An aspartate in a loop, its carboxylate able to accept hydrogen bonds from several directions, marks one side of this site on a BON domain-containing protein from the Terrabacteria group. Beside it run strands rich in threonine and valine. The binder is an antibody Fv, numbered sequentially along each chain. All structures and binding outcomes here are computed predictions, and none has been measured.

Target sequence: MDALQPVVYEIRIQGHLENHRADWFGDMTITRLPDGSTVLTGTVVDQAALHGLLSRIRDIGALLISVQRLDSPPSLKQAT

Starting design: VH: EVQLVESGGGLVQPGGSLRLSCAASGFTISKKGTSWVRQAPGKGLEWVSVIFSDGSIFYADSVKGRFTISRHNSKNTLYLQMNSLRAEDTAVYYCARGSNNFAVWGQGTTVTVSS VL: DIVMTQSPSFLSASVGDRVTITCRASQGLYRYLLAWYQQKPGKAPKLLIYAASNLQSGVPSRFSGSGSGTEFTLTISSLQPEDFATYYCQQFSNLPPITFGQGTKLEIK

Backbone model:
């Protein structure tokens, strides 16, 4: 069953993370964008881990912009 | 200073076993994913295994069932138990900090599997 | 598995040259999932670029990365003597496994 396989997620929040908070997000890669947002990308091993990440985002008061599974190739319309 | 130091490599016959160690300093091994990556002589890099910060473990198909990754948190050390070794396992084995990409690497330890 | 194919496999160039190395993925990747490494003989690899275009701390600005979908490039704008090395691309879109390109060896002309 594919529900138990790890999946790469893109989680986007508004603002840039302070350095001391980076460890809260474990194995996620943190990319700061010029528009002032932050993207967390990495493998999320199960749904409990995903909800843990979302809870940490809530706990620091960050505005969640999006959560996306990256389990299929991006479309040509998304490429720029 | 973050450091990773591998040890335990050597010469072993096919079918034999070795246990590699990777001592971490400057960070707590249980808080970050750590991985093994190997490189056969004159060849490119091959990912071998990862243990995520939450303890979830994954292996490359080429080693699954023969290799076991583990860590000892109080010793701050990552391990790779290698059983049923084959000639194609001959490589330099690196430990690296990261689960998806690898910012910190050890110096590597050499495993040679030959008759 | 996603196969990463680099071109060229080997490249000869002079100090001061501009060099481009290409990495092609067998299926499309989100750019955040692509990294580049440098490896000198007898040494461990060193992360140069993550998320396709972000320079790792301490990496000179002459290195840059770009691309999306199936094609990604690493560019060195003006080669220095210390840049002669082997370069690898790496993806983590389908875990497991993580895969690397076969490498591009950059040699002095």
């Amino acid at each position: 069953m594919d529900a138990l396989q790890p999946v790469v997620y893109e989680i986007r929040i508004q603002g840039h993370l302070e350095n001391h908070r980076a460890d809260w997000f474990g194995d996620m890669t943190i990319t700061r964008l010029p528009d002032g947002s932050t993207v967390l990308t990495g493998t999320v091993v199960d749904q409990a881990a995903l909800h843990g990440l979302l809870s940490r985002i809530r706990d620091i008061g960050a505005l969640l912009i999006s959560v996306q599974r990256l389990d299929s190739p991006p479309s040509l319309k998304q490429a720029t | 200073e973050v450091q990773l130091v591998e040890s335990g490599g050597g010469l072993v016959q096919p079918g034999g076993s070795l246990r590699l160690s990777c001592a971490a300093s400057g960070f707590t091994i249980s808080k970050k994913g750590t991985s093994w990556v190997r490189q056969a002589p004159g060849k490119g890099l091959e990912w071998v295994s990862v243990i995520f910060s939450d303890g979830s473990i994954f292996y490359a198909d080429s080693v699954k069932g023969r290799f076991t990754i583990s860590r000892h948190n109080s010793k701050n050390t990552l391990y790779l138990q290698m059983n049923s070794l084959r000639a194609e396992d001959t490589a330099v084995y690196y430990c690296a900090r990261g689960s998806n990409n690898f910012a910190v690497w050890g110096q590597g330890t050499t495993v040679t599997v030959s008759s | 598995d996603i196969v990463m194919t680099q071109s060229p496999s080997f490249l000869s160039a002079s100090v001061g040259d501009r060099v481009t190395i290409t990495c092609r993925a067998s299926q499309g990747l989100y750019r955040y999932l692509l990294a580049w490494y440098q490896q000198k003989p007898g040494k461990a690899p060193k992360l140069l670029i993550y998320a396709a275009s972000n320079l790792q701390s301490g990496v000179p600005s002459r290195f840059s990365g770009s691309g999306s979908g199936t094609e990604f490039t690493l560019t060195i704008s003006s080669l220095q003597p210390e840049d002669f090395a082997t370069y690898y691309c790496q993806q983590f879109s389908n875990l497991p496994p993580i895969t690397f390109g076969q490498g591009t060896k950059l040699e002095i002309k």

The aspartate is target D27, which starts out hydrogen-bonded to heavy-chain G33 and S53. Nearby, heavy-chain K32 forms a salt bridge with target D23, while the light chain lies across the strands. Each mutant is made from and compared with the current lead, initially the starting design.

The first mutant is light-chain Y30H, in CDR-L1, where the tyrosine hydrogen-bonds to target Q68 and rests against L70 and P74. Predicted binding is essentially unchanged, and the lead stays. Histidine keeps only the contact with target L70, which suggests that the other interactions add little.

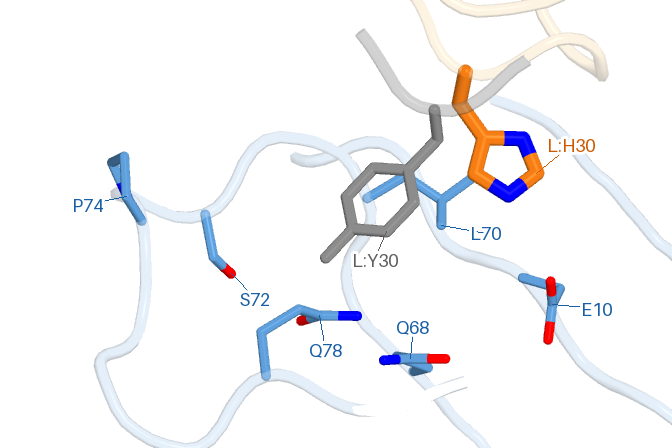
Light-chain Y30H near target Q68, L70 and P74, with the old side chain gray, the new one orange and target residues blue. These views use one predicted model apiece and draw its polar contacts as dashes; the text follows the consensus of the predictions, so the two can differ.

Heavy-chain F52Y and N100T are made together. F52, in CDR-H2, lies against target D27, T43 and V45, while N100, in CDR-H3, hydrogen-bonds to the backbone and side chain of target T43. Predicted binding is much weaker, and no reliable complex emerges. An added hydroxyl may crowd the ring, or threonine may lack asparagine's reach, but the pair cannot separate these possibilities.

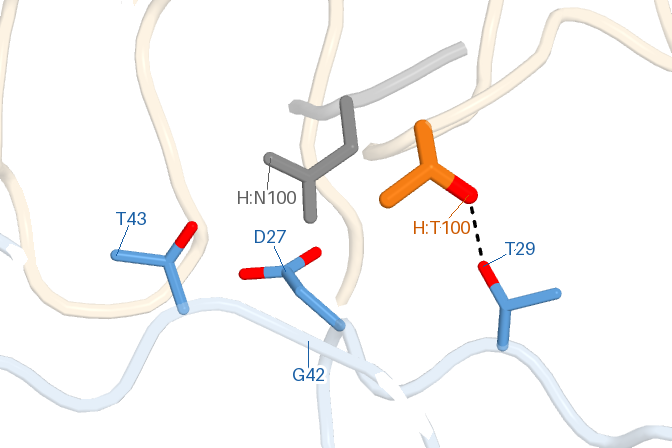
Heavy-chain N100T beside target D27, G42 and T43.

Light-chain Y32G removes a CDR-L1 ring that covers target E10, V39 and T41. The substitution is predicted to diminish binding, and the antibody's placement becomes uncertain. Glycine probably leaves this patch of strand uncovered, and it may also loosen the loop.

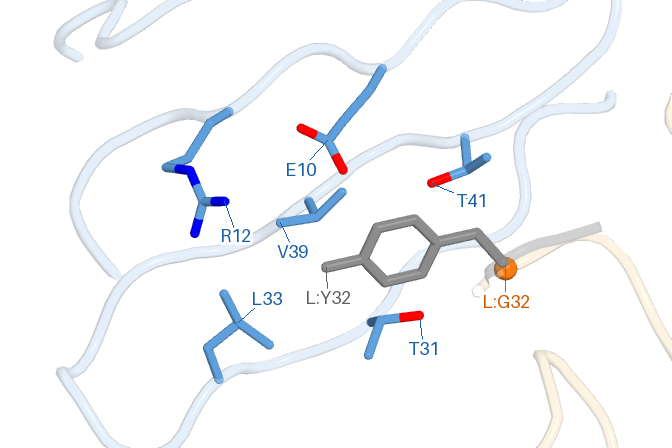
Light-chain Y32G over target E10, V39 and T41.

In CDR-H3, heavy-chain N101F replaces an asparagine that only grazes target T29. Predicted binding holds about level, and the substitution is not kept. Phenylalanine also just brushes that threonine, so its extra nonpolar surface apparently finds little to bury.

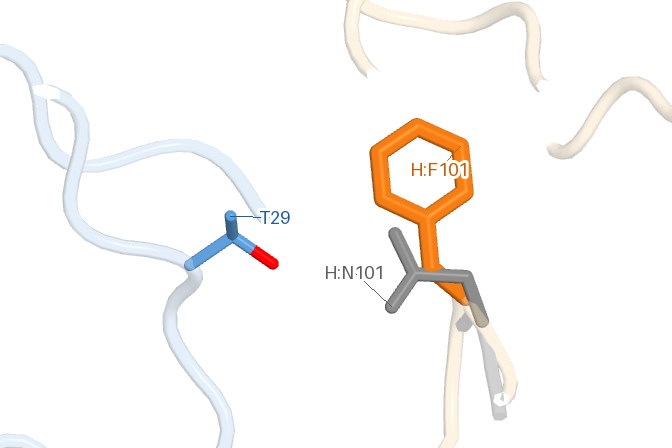
Heavy-chain N101F next to target T29.

The next mutant combines heavy-chain S53T with light-chain Y32F. The CDR-H2 serine bonds to target D27 through both backbone and side chain, and the tyrosine covers target E10, V39 and T41. Together they are predicted to strengthen binding, and this becomes the current lead. Threonine preserves the hydrogen bonds and adds packing against target G26 and D27, while heavy-chain K32 trades its hydrogen bond to G26 for simple contact. Phenylalanine leaves target E10 and settles on T31, L33, V39 and T41, a more nonpolar setting. Either substitution could account for the gain.

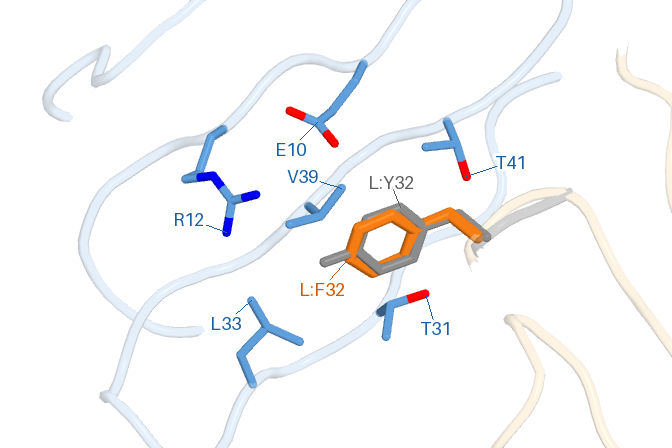
Light-chain Y32F among target E10, T31, L33, V39 and T41.

Heavy-chain T53V and S99N alter two residues that both touch and hydrogen-bond to target D27, from CDR-H2 and CDR-H3 respectively. The pair is predicted to weaken binding sharply, leaving no dependable model of the complex. Valine has threonine's shape without its hydroxyl, and asparagine is larger than serine. Either could leave the carboxylate poorly partnered.

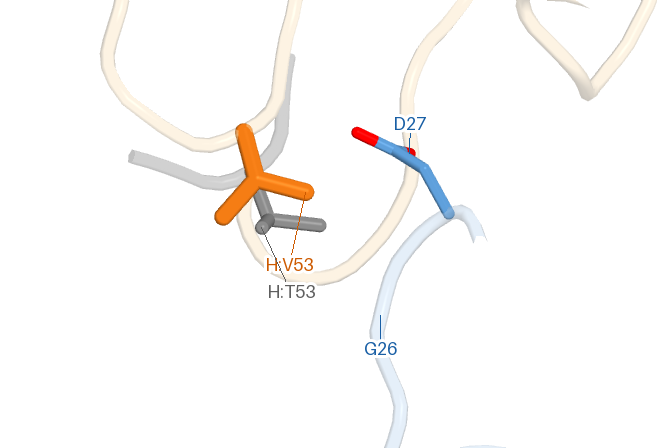
Heavy-chain T53V beside target G26 and D27.

Heavy-chain G33R is paired with light-chain Y30G. The CDR-H1 glycine bonds to target D27 through its backbone, and the tyrosine rests on target L70 and P74. Predicted binding is far weaker, with no trustworthy arrangement of the partners. Arginine might attract an aspartate, but it may not fit where the backbone approaches so closely. Loss of the light-chain ring could also contribute.

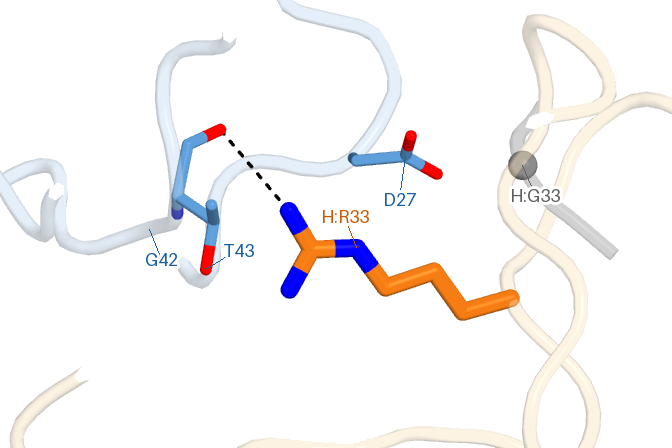
Heavy-chain G33R near target D27, G42 and T43.

Another mutant carries heavy-chain S99A and light-chain Y50D. The serine hydrogen-bonds to target D27, and the tyrosine, a framework residue, lies on target T29 and T31. These substitutions are predicted to diminish binding greatly, and the complex cannot be modelled with confidence. Alanine removes a hydroxyl, while aspartate replaces a broad ring with a charge that is costly to bury. The share of each is unknown.

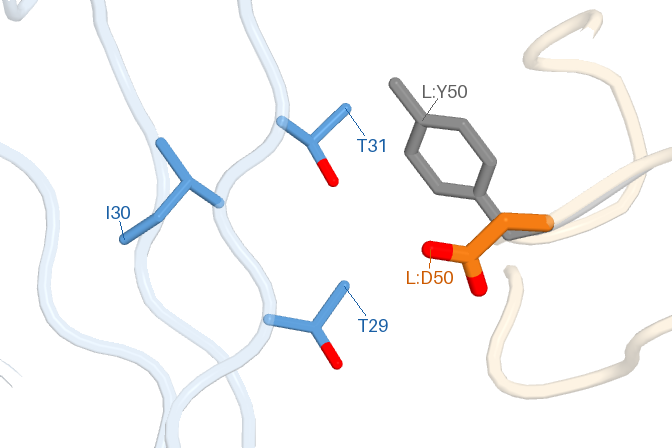
Light-chain Y50D facing target T29, I30 and T31.

Heavy-chain F58L changes a CDR-H2 ring that touches target P6 and V45. Predicted binding is stronger, so the leucine joins the current lead. It touches only target P6, but elsewhere heavy-chain N100 gains a hydrogen bond to the backbone of target D27 and light-chain R31 reaches target T80. Heavy-chain K32 loses contact with target G26. The smaller side chain may let the neighboring loops seat better, since its own contacts do not explain the gain.

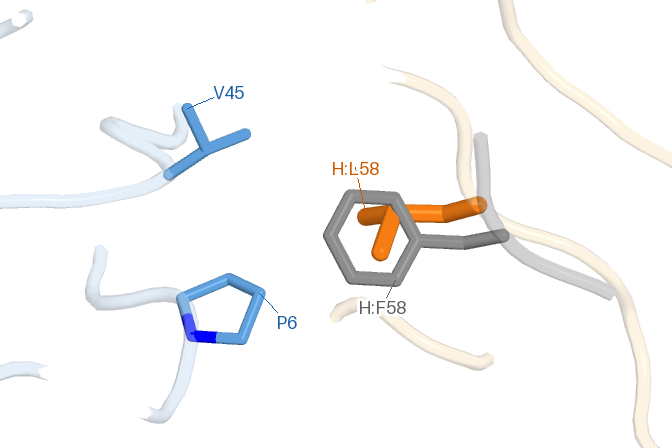
Heavy-chain F58L near target P6 and V45.

Heavy-chain S99L and light-chain Y30F each remove a hydroxyl, from the serine bonded to target D27 and from the tyrosine lying on target L70 and P74. Predicted binding is much weaker, and no convincing complex is found. Leucine beside a carboxylate seems the harsher chemical change, although this mutant does not test it alone.

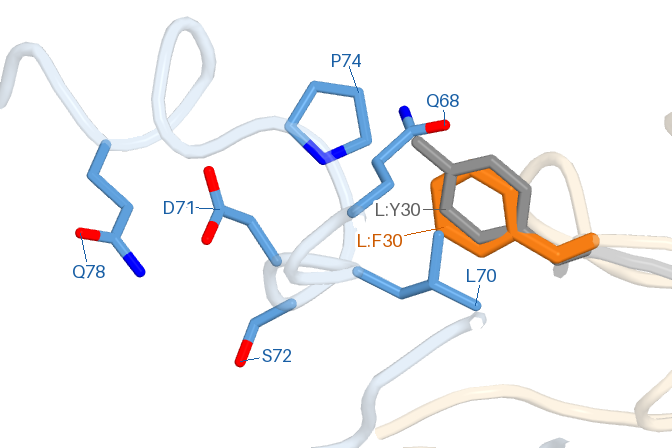
Light-chain Y30F near target Q68, L70 and P74.

In CDR-L2, light-chain N54T replaces a residue in only glancing contact with target T31 and R32. The substitution makes little difference to predicted binding and is left behind. Threonine merely skims target T31, as befits a position at the rim of the interface.

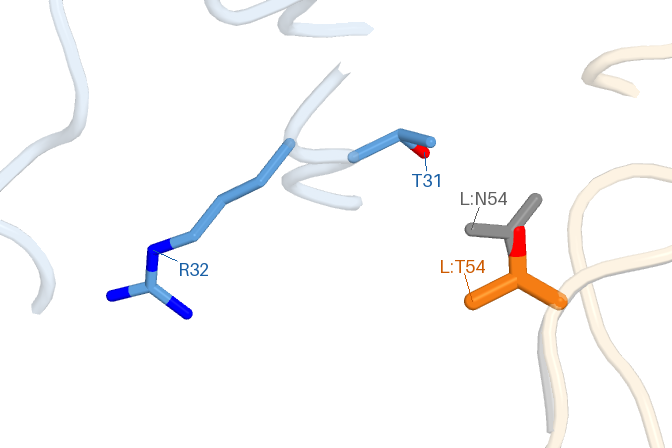
Light-chain N54T beside target T31 and R32.

Heavy-chain T53S is combined with light-chain Y30H. The threonine presses on target G26 and D27 and hydrogen-bonds to the latter, while the tyrosine touches target L70 and P74. This combination is predicted to weaken binding. Serine keeps the hydrogen bonds but loses the packing, and histidine retains only target L70. Heavy-chain G33 also loses a backbone bond to target G26, and light-chain F32 slips off target T31. Because Y30H was neutral earlier, the missing threonine methyl is the likelier cause, though that test used a different lead.

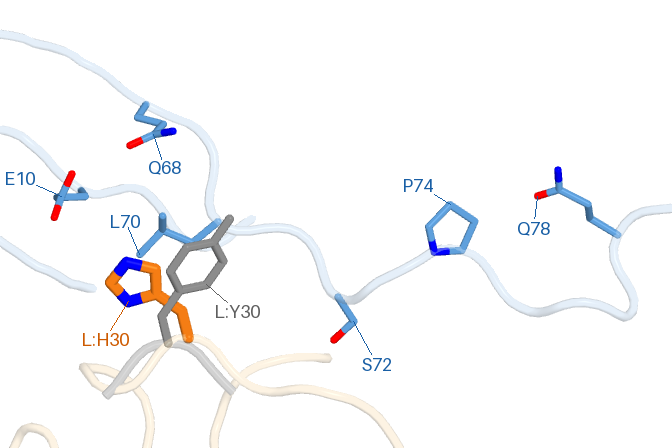
Light-chain Y30H near target L70 and P74.

Heavy-chain F52Y is now made alone, adding a hydroxyl to the ring that lies against target D27, T43 and V45. Predicted binding is weaker. Tyrosine touches the same residues, but CDR-H3 shifts: heavy-chain S99 no longer packs against target D27, and heavy-chain N100 gives up target G42 and the T43 backbone for bonds to T29 and the T41 backbone. The hydroxyl appears to disturb its neighbors without gaining a bond of its own.

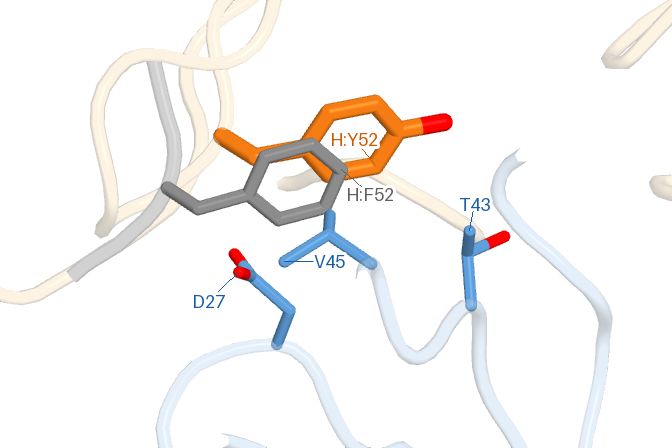
Heavy-chain F52Y against target D27, T43 and V45.

Heavy-chain S99K puts a positive charge in place of the serine that hydrogen-bonds to target D27. It is predicted to diminish binding. Lysine touches the aspartate but forms no salt bridge, bonding instead to the backbone of target T43. Heavy-chain G33, F52 and T53 each lose an interaction with target G26 or D27, and heavy-chain D54 comes close to the like-charged target D46. A short hydroxyl side chain seems to suit this space best, consistent with the paired mutants carrying asparagine, alanine or leucine here.

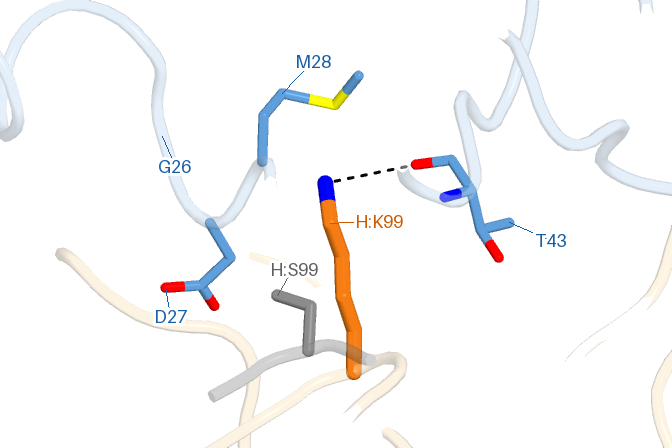
Heavy-chain S99K near target G26, D27 and T43.

Heavy-chain T53S returns with light-chain L95Y. The threonine contacts target G26 and D27, and the CDR-L3 leucine rests on target T43. Predicted binding is far weaker. Serine again keeps its hydrogen bonds without the packing, and tyrosine still touches target T43. However, heavy-chain G33 loses its bond to target G26, heavy-chain S99 loses its bond to target D27, and heavy-chain N100 shifts toward target T29 and T41. The bulky ring may compound the effect of a looser hold on the loop, but neither substitution is isolated.

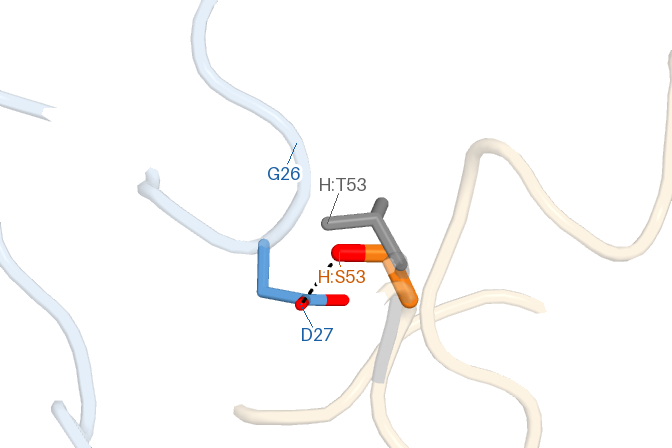
Heavy-chain T53S beside target G26 and D27.

Heavy-chain D54S is joined with light-chain L95N. The CDR-H2 aspartate makes faint contact with target D27, V45 and A49, and the leucine rests on target T43. The pair is predicted to boost binding and becomes the current lead. Asparagine stays against target T43 and adds a hydrogen bond to it, while serine only grazes target D27. Light-chain R31 loses its contact with target T80. The new bond, the removal of a negative charge near an acidic loop, or both may be responsible.

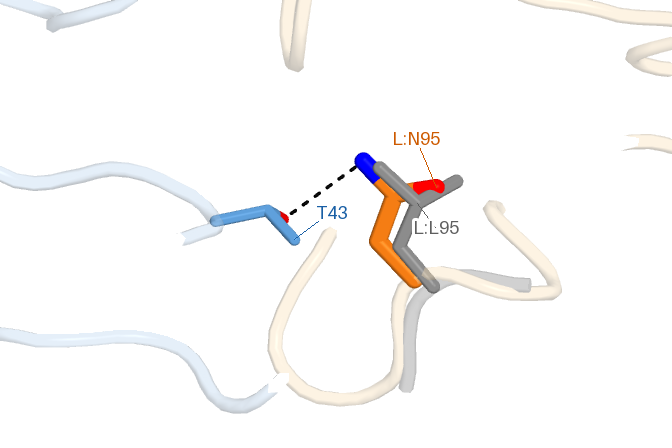
Light-chain L95N next to target T43.

Heavy-chain N101H accompanies light-chain N94L. In this lead N101 hydrogen-bonds to target T29, whereas N94, in CDR-L3, has no consistent target contact. Predicted binding is weaker, and neither substitution is kept. Histidine retains the bond and adds packing, and leucine reaches target P6, V7, V8 and T43. Yet heavy-chain G33 and N100 lose bonds to the backbone of target G26 and T43, respectively, and heavy-chain S99 stops packing on target D27. The added contacts seem to come at the expense of more valuable ones.

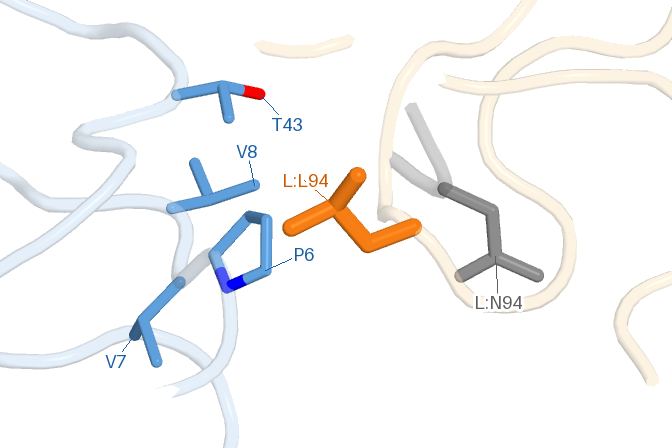
Light-chain N94L near target P6, V7, V8 and T43.

The best design overall carries heavy-chain S53T, D54S and F58L with light-chain Y32F and L95N. Its predicted binding is much stronger than that of the starting design, although confidence in the modelled interface is moderate.

Final design: VH: EVQLVESGGGLVQPGGSLRLSCAASGFTISKKGTSWVRQAPGKGLEWVSVIFTSGSILYADSVKGRFTISRHNSKNTLYLQMNSLRAEDTAVYYCARGSNNFAVWGQGTTVTVSS VL: DIVMTQSPSFLSASVGDRVTITCRASQGLYRFLLAWYQQKPGKAPKLLIYAASNLQSGVPSRFSGSGSGTEFTLTISSLQPEDFATYYCQQFSNNPPITFGQGTKLEIK

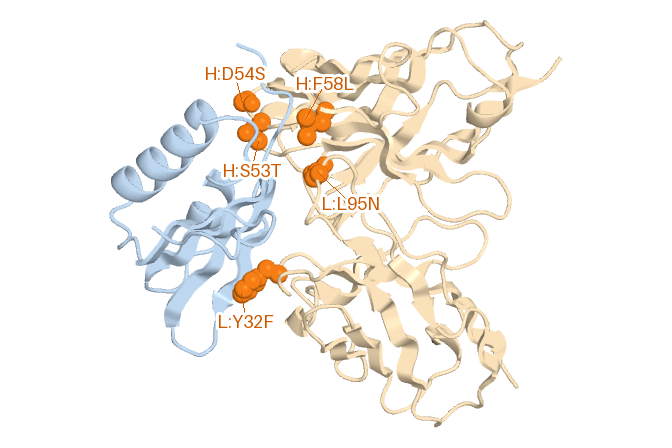
The final complex, with the target pale blue, the binder pale orange and side chains that differ from the start as orange spheres.

For this target, the predictions favor a close, polar fit around the G26 and D27 loop. Heavy-chain G33 offers its backbone, heavy-chain T53 a hydroxyl and a methyl, and heavy-chain S99 a small hydroxyl, while heavy-chain K32 pairs with target D23. Target T43 is met by the amides of heavy-chain N100 and light-chain N95 and by the ring of heavy-chain F52. The strand surface at target T31, L33, V39 and T41 suits an aromatic residue such as light-chain F32, and beside target P6 leucine is preferred to phenylalanine at heavy-chain position 58. Several of these preferences rest on paired substitutions and remain tentative.

There is some freedom at light-chain positions 30 and 54 and heavy-chain position 101. The predictions argue against bulk beside target D27, even when positively charged, against a hydroxyl on heavy-chain F52, and against stripping the ring from light-chain position 32. New contacts appear worthwhile only if the hydrogen bonds to target G26, D27 and T43 survive.